# Designing a minibinder for a Porphyromonas uroporphyrinogen III synthase domain

The target is a tetrapyrrole biosynthesis uroporphyrinogen III synthase domain-containing protein from Porphyromonas.

Target sequence: MPQKIKTILVSQPKPTNTKSPYFQLMEETGVEIDFKPLFSITPVSAREFRDQKIEILEHTGVVLNSKTVADHFFKLVKELRIELPEDYKYFCNSEFVATYLQKHITVRKRKVFFPEKNGNVGDLLSLLLKYDKEHFFVPGIDGVKERYSEELAANNIVHTLGVVSKLEYTPVTKEEIEGYDMLIFFSPNGVQSLFHSIPEYEQGDQLIGCLGEGTLKSLKEAKLRVDMPVPNKDFTSINAALDHLVKSTKKKHA

Starting minibinder sequence: MSILMEFRLKLDIPQKAEALEIYGHMSVKQVYKAFKGKNPDPESEKKFAKELGKFLKDLRNEIESQ

Structure prediction before any mutation:
Amino acid sequence: MPQKIKTILVSQPKPTNTKSPYFQLMEETGVEIDFKPLFSITPVSAREFRDQKIEILEHTGVVLNSKTVADHFFKLVKELRIELPEDYKYFCNSEFVATYLQKHITVRKRKVFFPEKNGNVGDLLSLLLKYDKEHFFVPGIDGVKERYSEELAANNIVHTLGVVSKLEYTPVTKEEIEGYDMLIFFSPNGVQSLFHSIPEYEQGDQLIGCLGEGTLKSLKEAKLRVDMPVPNKDFTSINAALDHLVKSTKKKHA
Amino acid sequence: MSILMEFRLKLDIPQKAEALEIYGHMSVKQVYKAFKGKNPDPESEKKFAKELGKFLKDLRNEIESQ
């Protein structure tokens, strides 16, 4: 039962950098790699937001749980022609998002909050609970459960969940998927997308690789065999693991 | 702020996936030279190895969670 790997679906966009290890791997081994994202997270339109009847300016601050949601929130604010007041507050999930924010919009540093590993507040939830008198706007993704709005509700903190992004699955056909010797997933959303398109998907001999522990958990919960989890004991990147796997199967079949 | 964090700030999700594959494939010394333009001494290499480890972990988490 040979497991020669000739064709691989990588569920990411095609690399734009010509020095990407994926191109070198294809050249060195002859393996064919197709790049196809299985989902996207896109901003909602100003019209779609207006239909929610939410007044952003009636809130005292915004919860920025990721860079993507932050981008979509500010894109929306610009499209709605809203000018956020100088006393508006920004509650970021991390120093990274806080730094990103301060480099891309004009805000006062003391209006930007984030959890600090060595500070009084170590995570975003604890930060929001500390500021329990605020009226939070919580931007969310349509199709994805919003954790912080649920926790704020459980603590009776005034907030509004508003959709600023939408999760959209990219359809694939059974014939298309069966054409690959190996599939590589990068997010639980990609696993969900596969089953949304092909509810009867059966792995059989098809190889599956993934990036990250959450993606691995999602695949296992879907009762799939994961042949190449990354990171693992030997490899920390998809390309390092693929290079080894492809070359070792070629030797056995050459 | 580290040079790796400054670099990360400029990338969108597809570019972060590309960066993970490029720099996750390289040794600590190779990445250091790519960003700093010179080879590291042992103390700089040790410090940069920690920074690089965090950088790659943060990229993986961000790609996965989007």
């Amino acid at each position: 039962m040979p497991q020669k790997i000739k064709t691989i679906l990588v569920s990411q966009p095609k690399p734009t950098n010509t020095k990407s290890p994926y191109f070198q791997l294809m050249e060195e081994t002859g393996v064919e790699i197709d790049f196809k994202p299985l989902f996207s997270i896109t901003p909602v339109s100003a019209r779609e937001f207006r239909d929610q009847k939410i007044e952003i300016l009636e809130h005292t601050g915004v919860v920025l749980n990721s860079k993507t949601v932050a981008d979509h929130f500010f894109k929306l604010v610009k499209e709605l022609r809203i000018e956020l007041p100088e006393d508006y507050k920004y509650f970021c999930n991390s120093e990274f998002v806080a730094t990103y924010l301060q480099k891309h919009i004009t805000v006062r540093k003391r209006k930007v909050f984030f959890p600090e590993k060595n500070g009084n507040v170590g995570d975003l939830l604890s930060l929001l609970l500390k500021y329990d008198k605020e009226h939070f706007f919580v931007p969310g993704i349509d199709g994805v459960k919003e954790r912080y709005s649920e926790e704020l509700a459980a603590n009776n903190i005034v907030h509004t969940l508003g959709v600023v992004s939408k999760l959209e699955y990219t359809p694939v056909t059974k014939e298309e998927i069966e054409g690959y010797d190996m599939l590589i997933f990068f997010s639980p959303n990609g696993v969900q997308s596969l089953f949304h398109s092909i509810p009867e998907y059966e792995q059989g001999d098809q190889l599956i690789g993934c990036l990250g522990e959450g993606t691995l958990k999602s695949l296992k919960e879907a009762k799939l065999r994961v042949d190449m989890p990354v990171p693992n004991k030997d490899f920390t990147s998809i390309n390092a693991a693929l290079d080894h796997l492809v070359k070792s199967t070629k030797k056995k079949h050459a | 702020m580290s040079i790796l964090m400054e670099f990360r700030l400029k990338l969108d999700i597809p570019q972060k996936a590309e960066a993970l594959e490029i720099y996750g494939h390289m040794s600590v010394k190779q990445v250091y030279k790519a960003f700093k333009g010179k080879n590291p001494d042992p103390e700089s290499e040790k410090k940069f190895a920690k920074e690089l480890g965090k950088f790659l972990k943060d990229l993986r988490n961000e790609i996965e969670s989007q």

Nothing here rests on binding measurements: every structure and every effect is a prediction.

## Around the target's Phe96

The first design carries p.Glu62Met, and predicted affinity falls sharply. Glu62, in binder helix 4, only grazes the target's Lys67 and Phe96, yet with methionine there the binder cannot be placed reliably. A negative charge near Lys67 may be useful, but such faint contacts hardly explain so large a loss. The starting sequence remains the baseline.

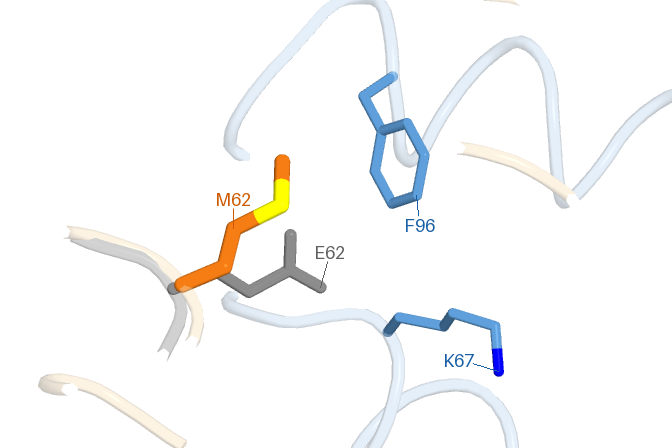
The p.Glu62Met replacement beside target Lys67 and Phe96, with the old side chain in gray, the new one in orange and target residues in blue. Each close-up shows one of several predicted models, with close polar atoms joined by dashes; the text follows the consensus of the predictions, so the two can differ.

With p.Arg8Gln + p.Lys16Glu, predicted affinity holds about level. In binder helix 1, Gln8 keeps arginine's contact with target Phe96 and adds Thr99. In helix 2, Glu16 settles against target Lys67 and Phe96, which lysine only brushed, and forms a salt bridge with Lys67. Meanwhile, binder Leu9 loses target Phe96 and Tyr100, among other shifts. Gains and losses may cancel, and neither replacement is kept.

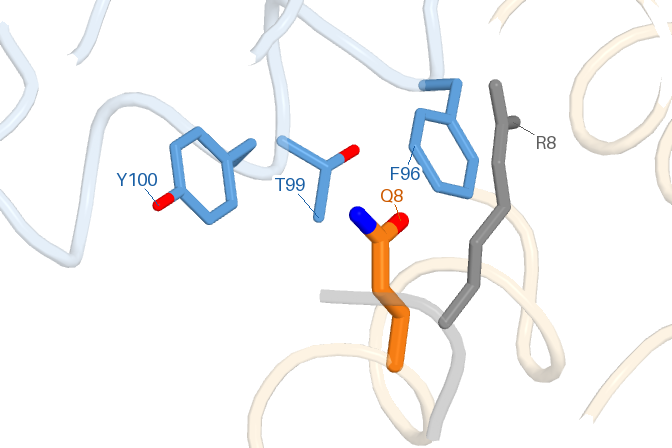
Position 8 with p.Arg8Gln, shown with target Phe96, Thr99 and Tyr100.

The p.Leu9Asn design is expected to be a weaker binder. Leucine reaches from helix 1 to the target's Phe96, Tyr100 and Lys103, whereas asparagine retains only Phe96. A small polar amide is probably a poor cover for aromatic rings and the hydrocarbon stretch of a lysine, so Leu9 stays.

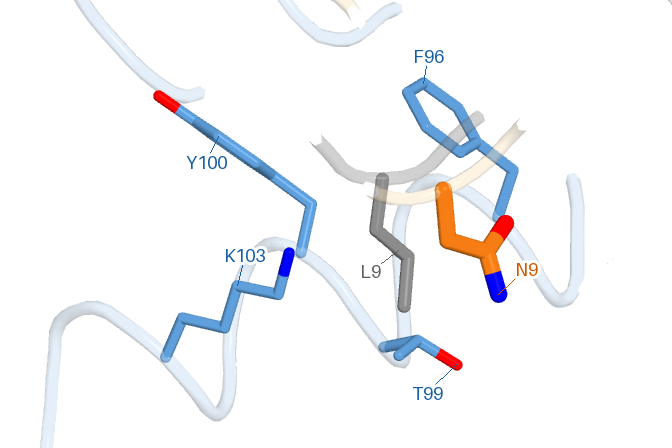
The p.Leu9Asn replacement next to target Phe96, Thr99, Tyr100 and Lys103.

## Helix 2 and the end of helix 4

Next comes p.Pro14Asn, which underperforms badly in silico. The binder's Pro14, in helix 2, rests against the target's Pro13, and the asparagine version has no dependable binding mode. Proline offers both a nonpolar ring and a constrained backbone, and losing either could be responsible. The baseline keeps it.

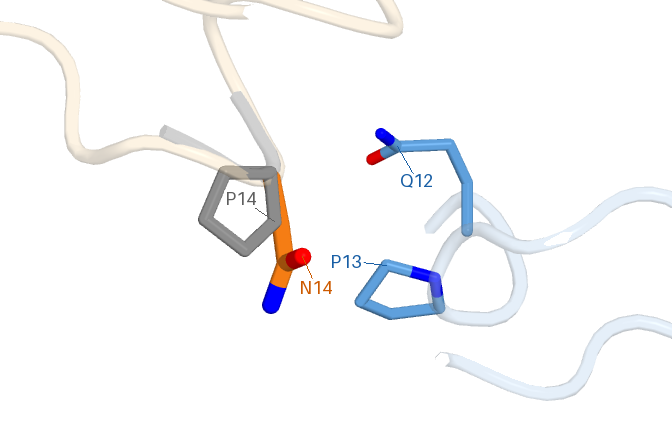
The p.Pro14Asn variant laid onto the earlier design's pose, near target Gln12 and Pro13.

With p.Leu20His, predicted affinity rises steeply. This helix 2 position lies against target Leu211 both before and after, and the only other difference is that binder Ile63 loses its contact with Leu211. Histidine's flat, partly polar ring might suit the site better, but the contacts do not account for the gain. This design becomes the baseline.

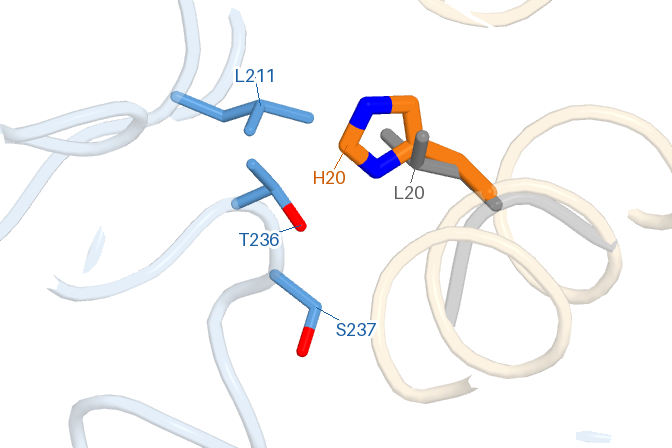
Position 20 with p.Leu20His, alongside target Leu211, Thr236 and Ser237.

Combining p.His25Asn + p.Glu64Pro makes the modelled interface deteriorate severely. In the baseline, binder His25 touches target Ala240. Binder Glu64, in helix 4, hydrogen bonds through its backbone to target Ser187, and through its side chain to the backbone of Gly214 and Thr215 and the Thr215 hydroxyl. The variant yields no trustworthy complex. Proline cannot supply those side-chain bonds and tends to disrupt helices, though blame cannot be assigned within the pair. Both are dropped.

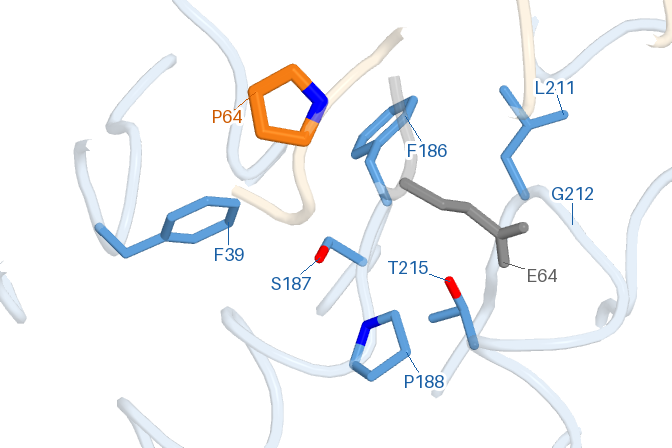
The p.Glu64Pro replacement laid onto the earlier design's pose, with target residues including Ser187, Gly212 and Thr215.

The single replacement p.Glu64Leu is expected to give a far weaker binder. Again no convincing complex emerges, even though leucine is comfortable in helices and binder His25 is intact. Target Gly214 and Thr215 lie near the start of a helix, where exposed backbone NH groups welcome a carboxylate. Neither leucine nor proline can accept their hydrogen bonds with its side chain, which plausibly explains both results. Glu64 is retained.

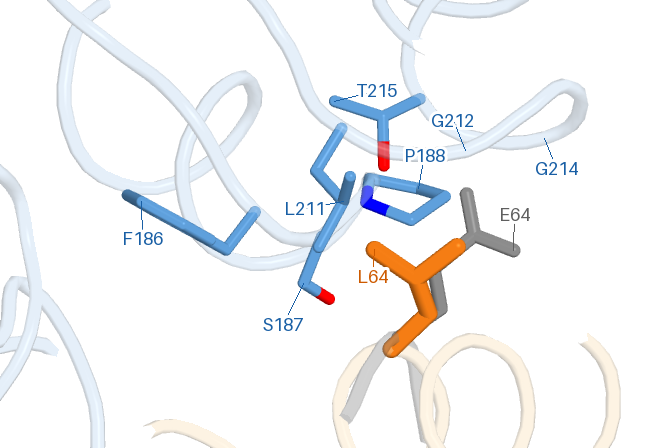
The p.Glu64Leu variant laid onto the earlier design's pose, near target Ser187, Leu211, Gly214 and Thr215.

For p.Glu21Met, predicted affinity decreases drastically. Binder Glu21 extends from helix 2 to the target's Tyr22, Ser237 and Ile238, and hydrogen bonds to the backbone of Ile238 and Asn239. With methionine, the binder's placement becomes uncertain. These target residues also begin a helix, so the likely loss is another carboxylate cap, which a nonpolar chain of similar length cannot provide. The baseline is unchanged.

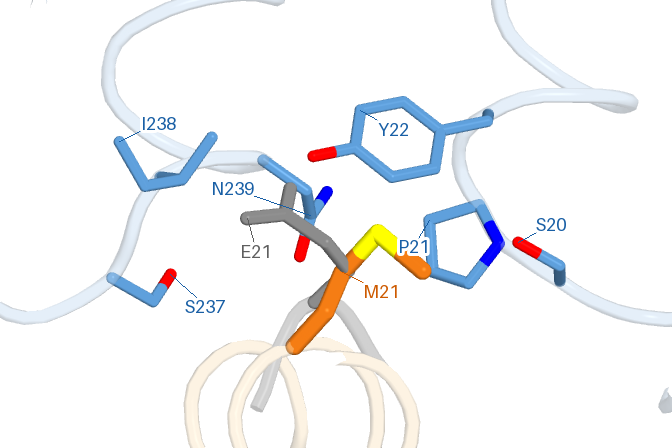
The p.Glu21Met replacement with target residues including Tyr22, Ser237, Ile238 and Asn239.

## Across the binder's helices

The design with p.Arg8Ala + p.Ile22Met outperforms the baseline in silico. Binder Ala8 still touches target Phe96. In helix 2, Met22 lies against target Lys19 and Pro21, where isoleucine only skimmed Asn17 and Pro21. Helix 4 also engages more: binder Lys54 forms a salt bridge with target Glu95, while Asp58 and Glu62 meet Phe96. Methionine's reach could help, as could the room freed by removing arginine, but their effects are not separated. Both enter the baseline.

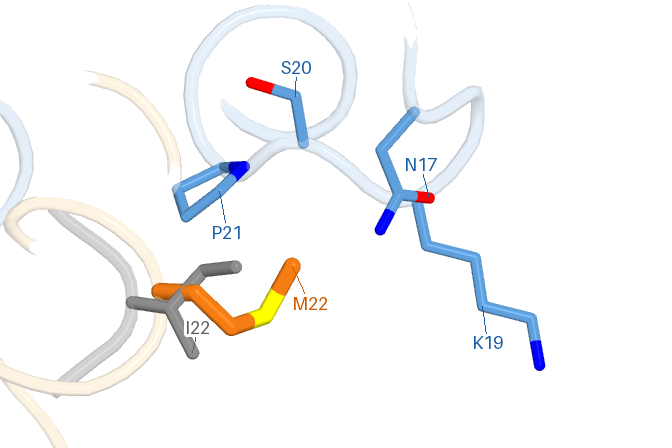
Position 22 with p.Ile22Met, beside target Asn17, Lys19, Ser20 and Pro21.

After p.Val31Ala, predicted affinity is essentially unchanged. Neither valine nor alanine at this position in binder helix 3 makes lasting contact with the target, so trimming the side chain presumably leaves the interface alone. The baseline keeps Val31.

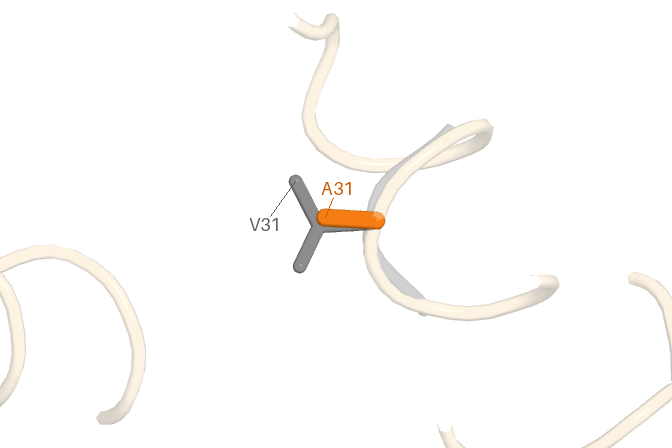
The p.Val31Ala replacement, with no target residue close enough to be drawn.

The pair p.Ala8Glu + p.Ile63Leu performs on a par with the baseline in silico. Binder Glu8 touches target Phe96, as arginine, glutamine and alanine all did. In helix 4, Leu63 trades isoleucine's firm contact with target Phe186 for glancing ones with Gln12, Phe186, Ser187 and Leu211. Both positions may be tolerant, or the effects may offset each other. Neither replacement is carried forward.

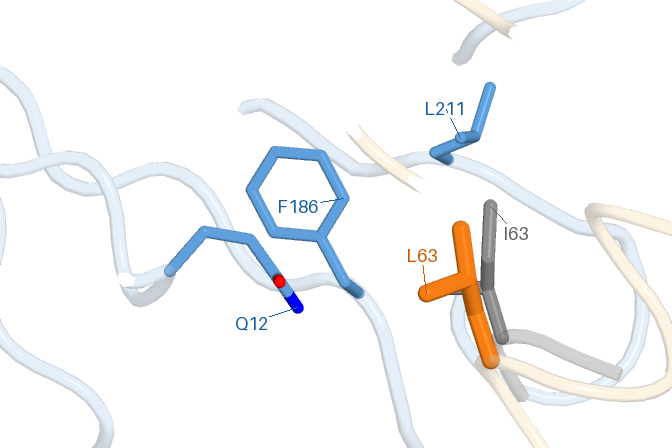
Position 63 with p.Ile63Leu, among target Gln12, Phe186 and Leu211.

With p.Lys16Met, the modelled interface improves. Binder Lys16 touches target Phe96 in this baseline, and methionine keeps that contact while adding Lys67. The backbone of binder Gln66 also gains a hydrogen bond to target Ser187. Methionine probably removes an unfavorable positive charge near Lys67 while giving Phe96 a nonpolar neighbor. Glutamate removed that charge earlier without a net gain, but it is less hydrophobic and came with another replacement. Met16 joins the baseline.

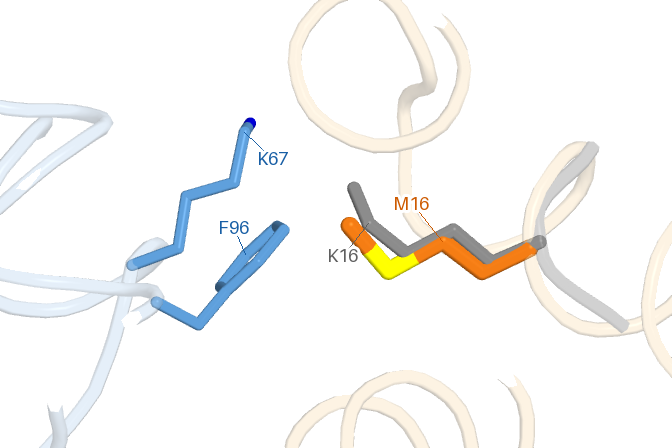
The p.Lys16Met replacement next to target Lys67 and Phe96.

## The target's loops and helix edges

Predicted affinity falls with p.Pro14Thr + p.Gln66Lys. Binder Thr14 keeps only a faint touch on target Pro13. At the binder's C-terminus, Lys66 still lies against target Phe39, but its backbone hydrogen bond goes to Thr68 instead of Ser187. Binder Ala17 and Met22 also lose target Gln12 and Pro21, respectively, although new contacts appear elsewhere. The result fits the earlier sensitivity of Pro14, but either replacement could contribute, and both are set aside.

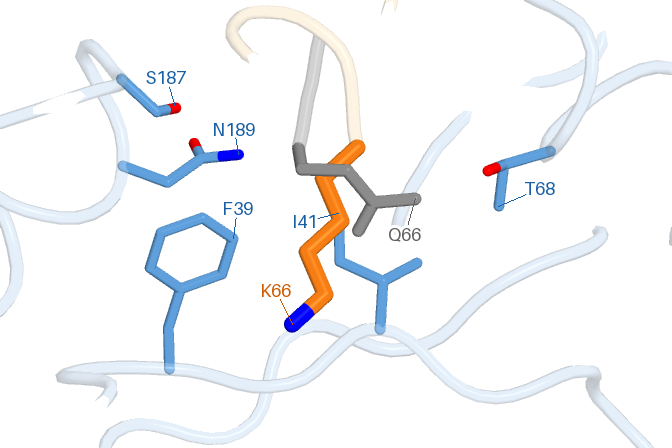
Position 66 with p.Gln66Lys, shown with target Phe39, Ile41, Thr68, Ser187 and Asn189.

The charge reversal p.Glu21Lys underperforms in silico. Lysine finds contacts with the target's Pro21, Tyr22 and Asn239, but loses glutamate's hydrogen bonds to Ile238 and Asn239. Binder Pro14, Met16 and Ala17 each give up a contact too. The decline is milder than with methionine, though against a different baseline. Both results suggest that this site needs a hydrogen bond acceptor, and Glu21 stays.

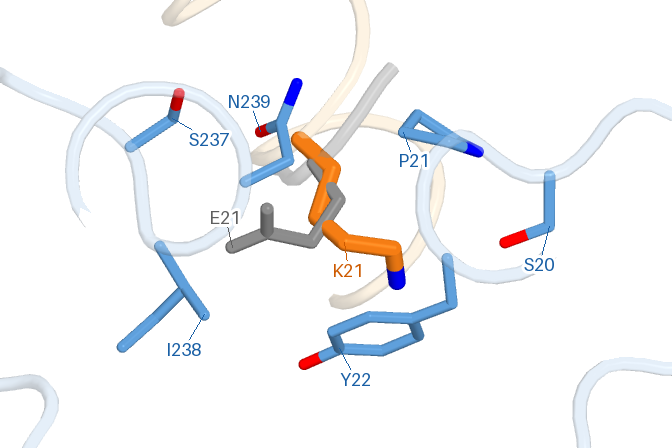
The p.Glu21Lys replacement near target Pro21, Tyr22, Ile238 and Asn239.

For p.His25Gln, the modelled interface is about as good as before. In this baseline, binder His25 in helix 2 rests on target Pro21, and glutamine does the same, while binder Met22 loses its own contact with that proline. A polar side chain of similar reach seems an adequate substitute but offers no advantage, so His25 remains.

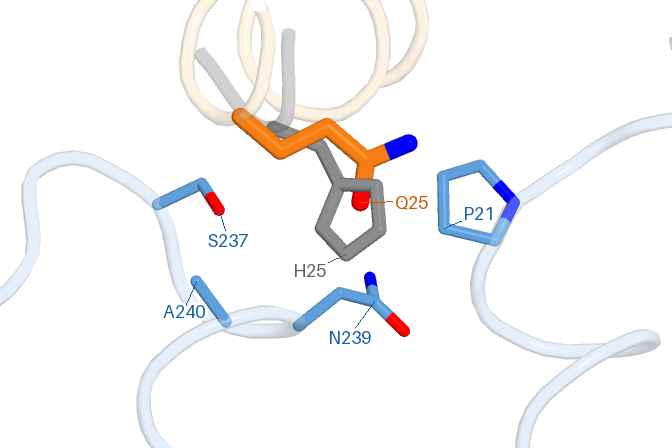
Position 25 with p.His25Gln, beside target Pro21, Ser237, Asn239 and Ala240.

With p.Leu9Ile, predicted affinity scarcely moves. Isoleucine preserves leucine's contacts with target Phe96, Thr99 and Tyr100 and adds Lys103, while binder Met5 shifts from target Glu95 to Phe96. Taken with the asparagine result, this suggests that hydrophobic bulk matters more here than exact branching. The baseline keeps Leu9.

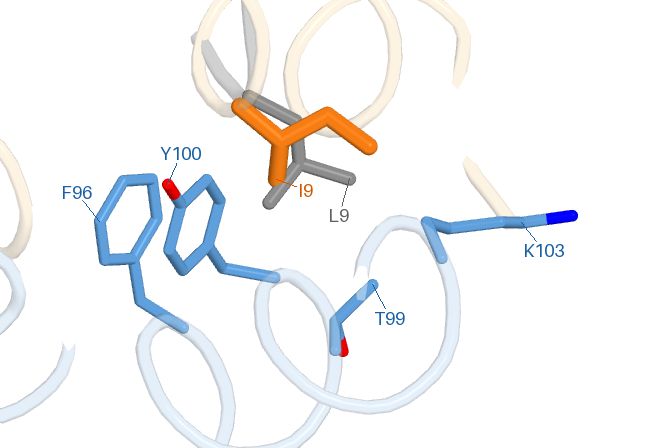
The p.Leu9Ile replacement with target Phe96, Thr99, Tyr100 and Lys103.

## What this target wants from a binder

The best design carries p.Arg8Ala + p.Lys16Met + p.Leu20His + p.Ile22Met. It is expected to be a much stronger binder than the starting sequence, and its interface is modelled with confidence.

Final sequence: MSILMEFALKLDIPQMAEAHEMYGHMSVKQVYKAFKGKNPDPESEKKFAKELGKFLKDLRNEIESQ

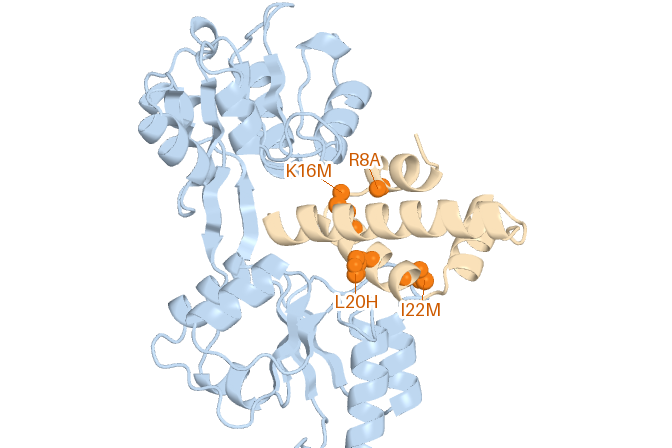
The whole final complex, with the target in pale blue, the binder in pale orange and side chains that differ from the start as orange spheres.

The predictions favor glutamates at binder positions 21 and 64, each apparently capping a target helix, the former at Ile238 and Asn239 and the latter at Gly214 and Thr215. Nonpolar side chains fare very poorly at both, and lysine is also unfavorable at position 21. Binder Glu62 is worth keeping too, and in the final model it hydrogen bonds to the backbone of target Lys67.

Around the target's Phe96, the models favor leucine or isoleucine over asparagine at binder position 9, and methionine over lysine at position 16. Along helix 2, they favor proline at position 14 against target Pro13, and histidine at position 20 against target Leu211, although the reason for that large gain is unclear. Binder Ala8 and Met22 are supported only as a pair. There appears to be some freedom at binder positions 25 and 31, provided the acidic anchors and the nonpolar contacts around target Phe96 stay in place.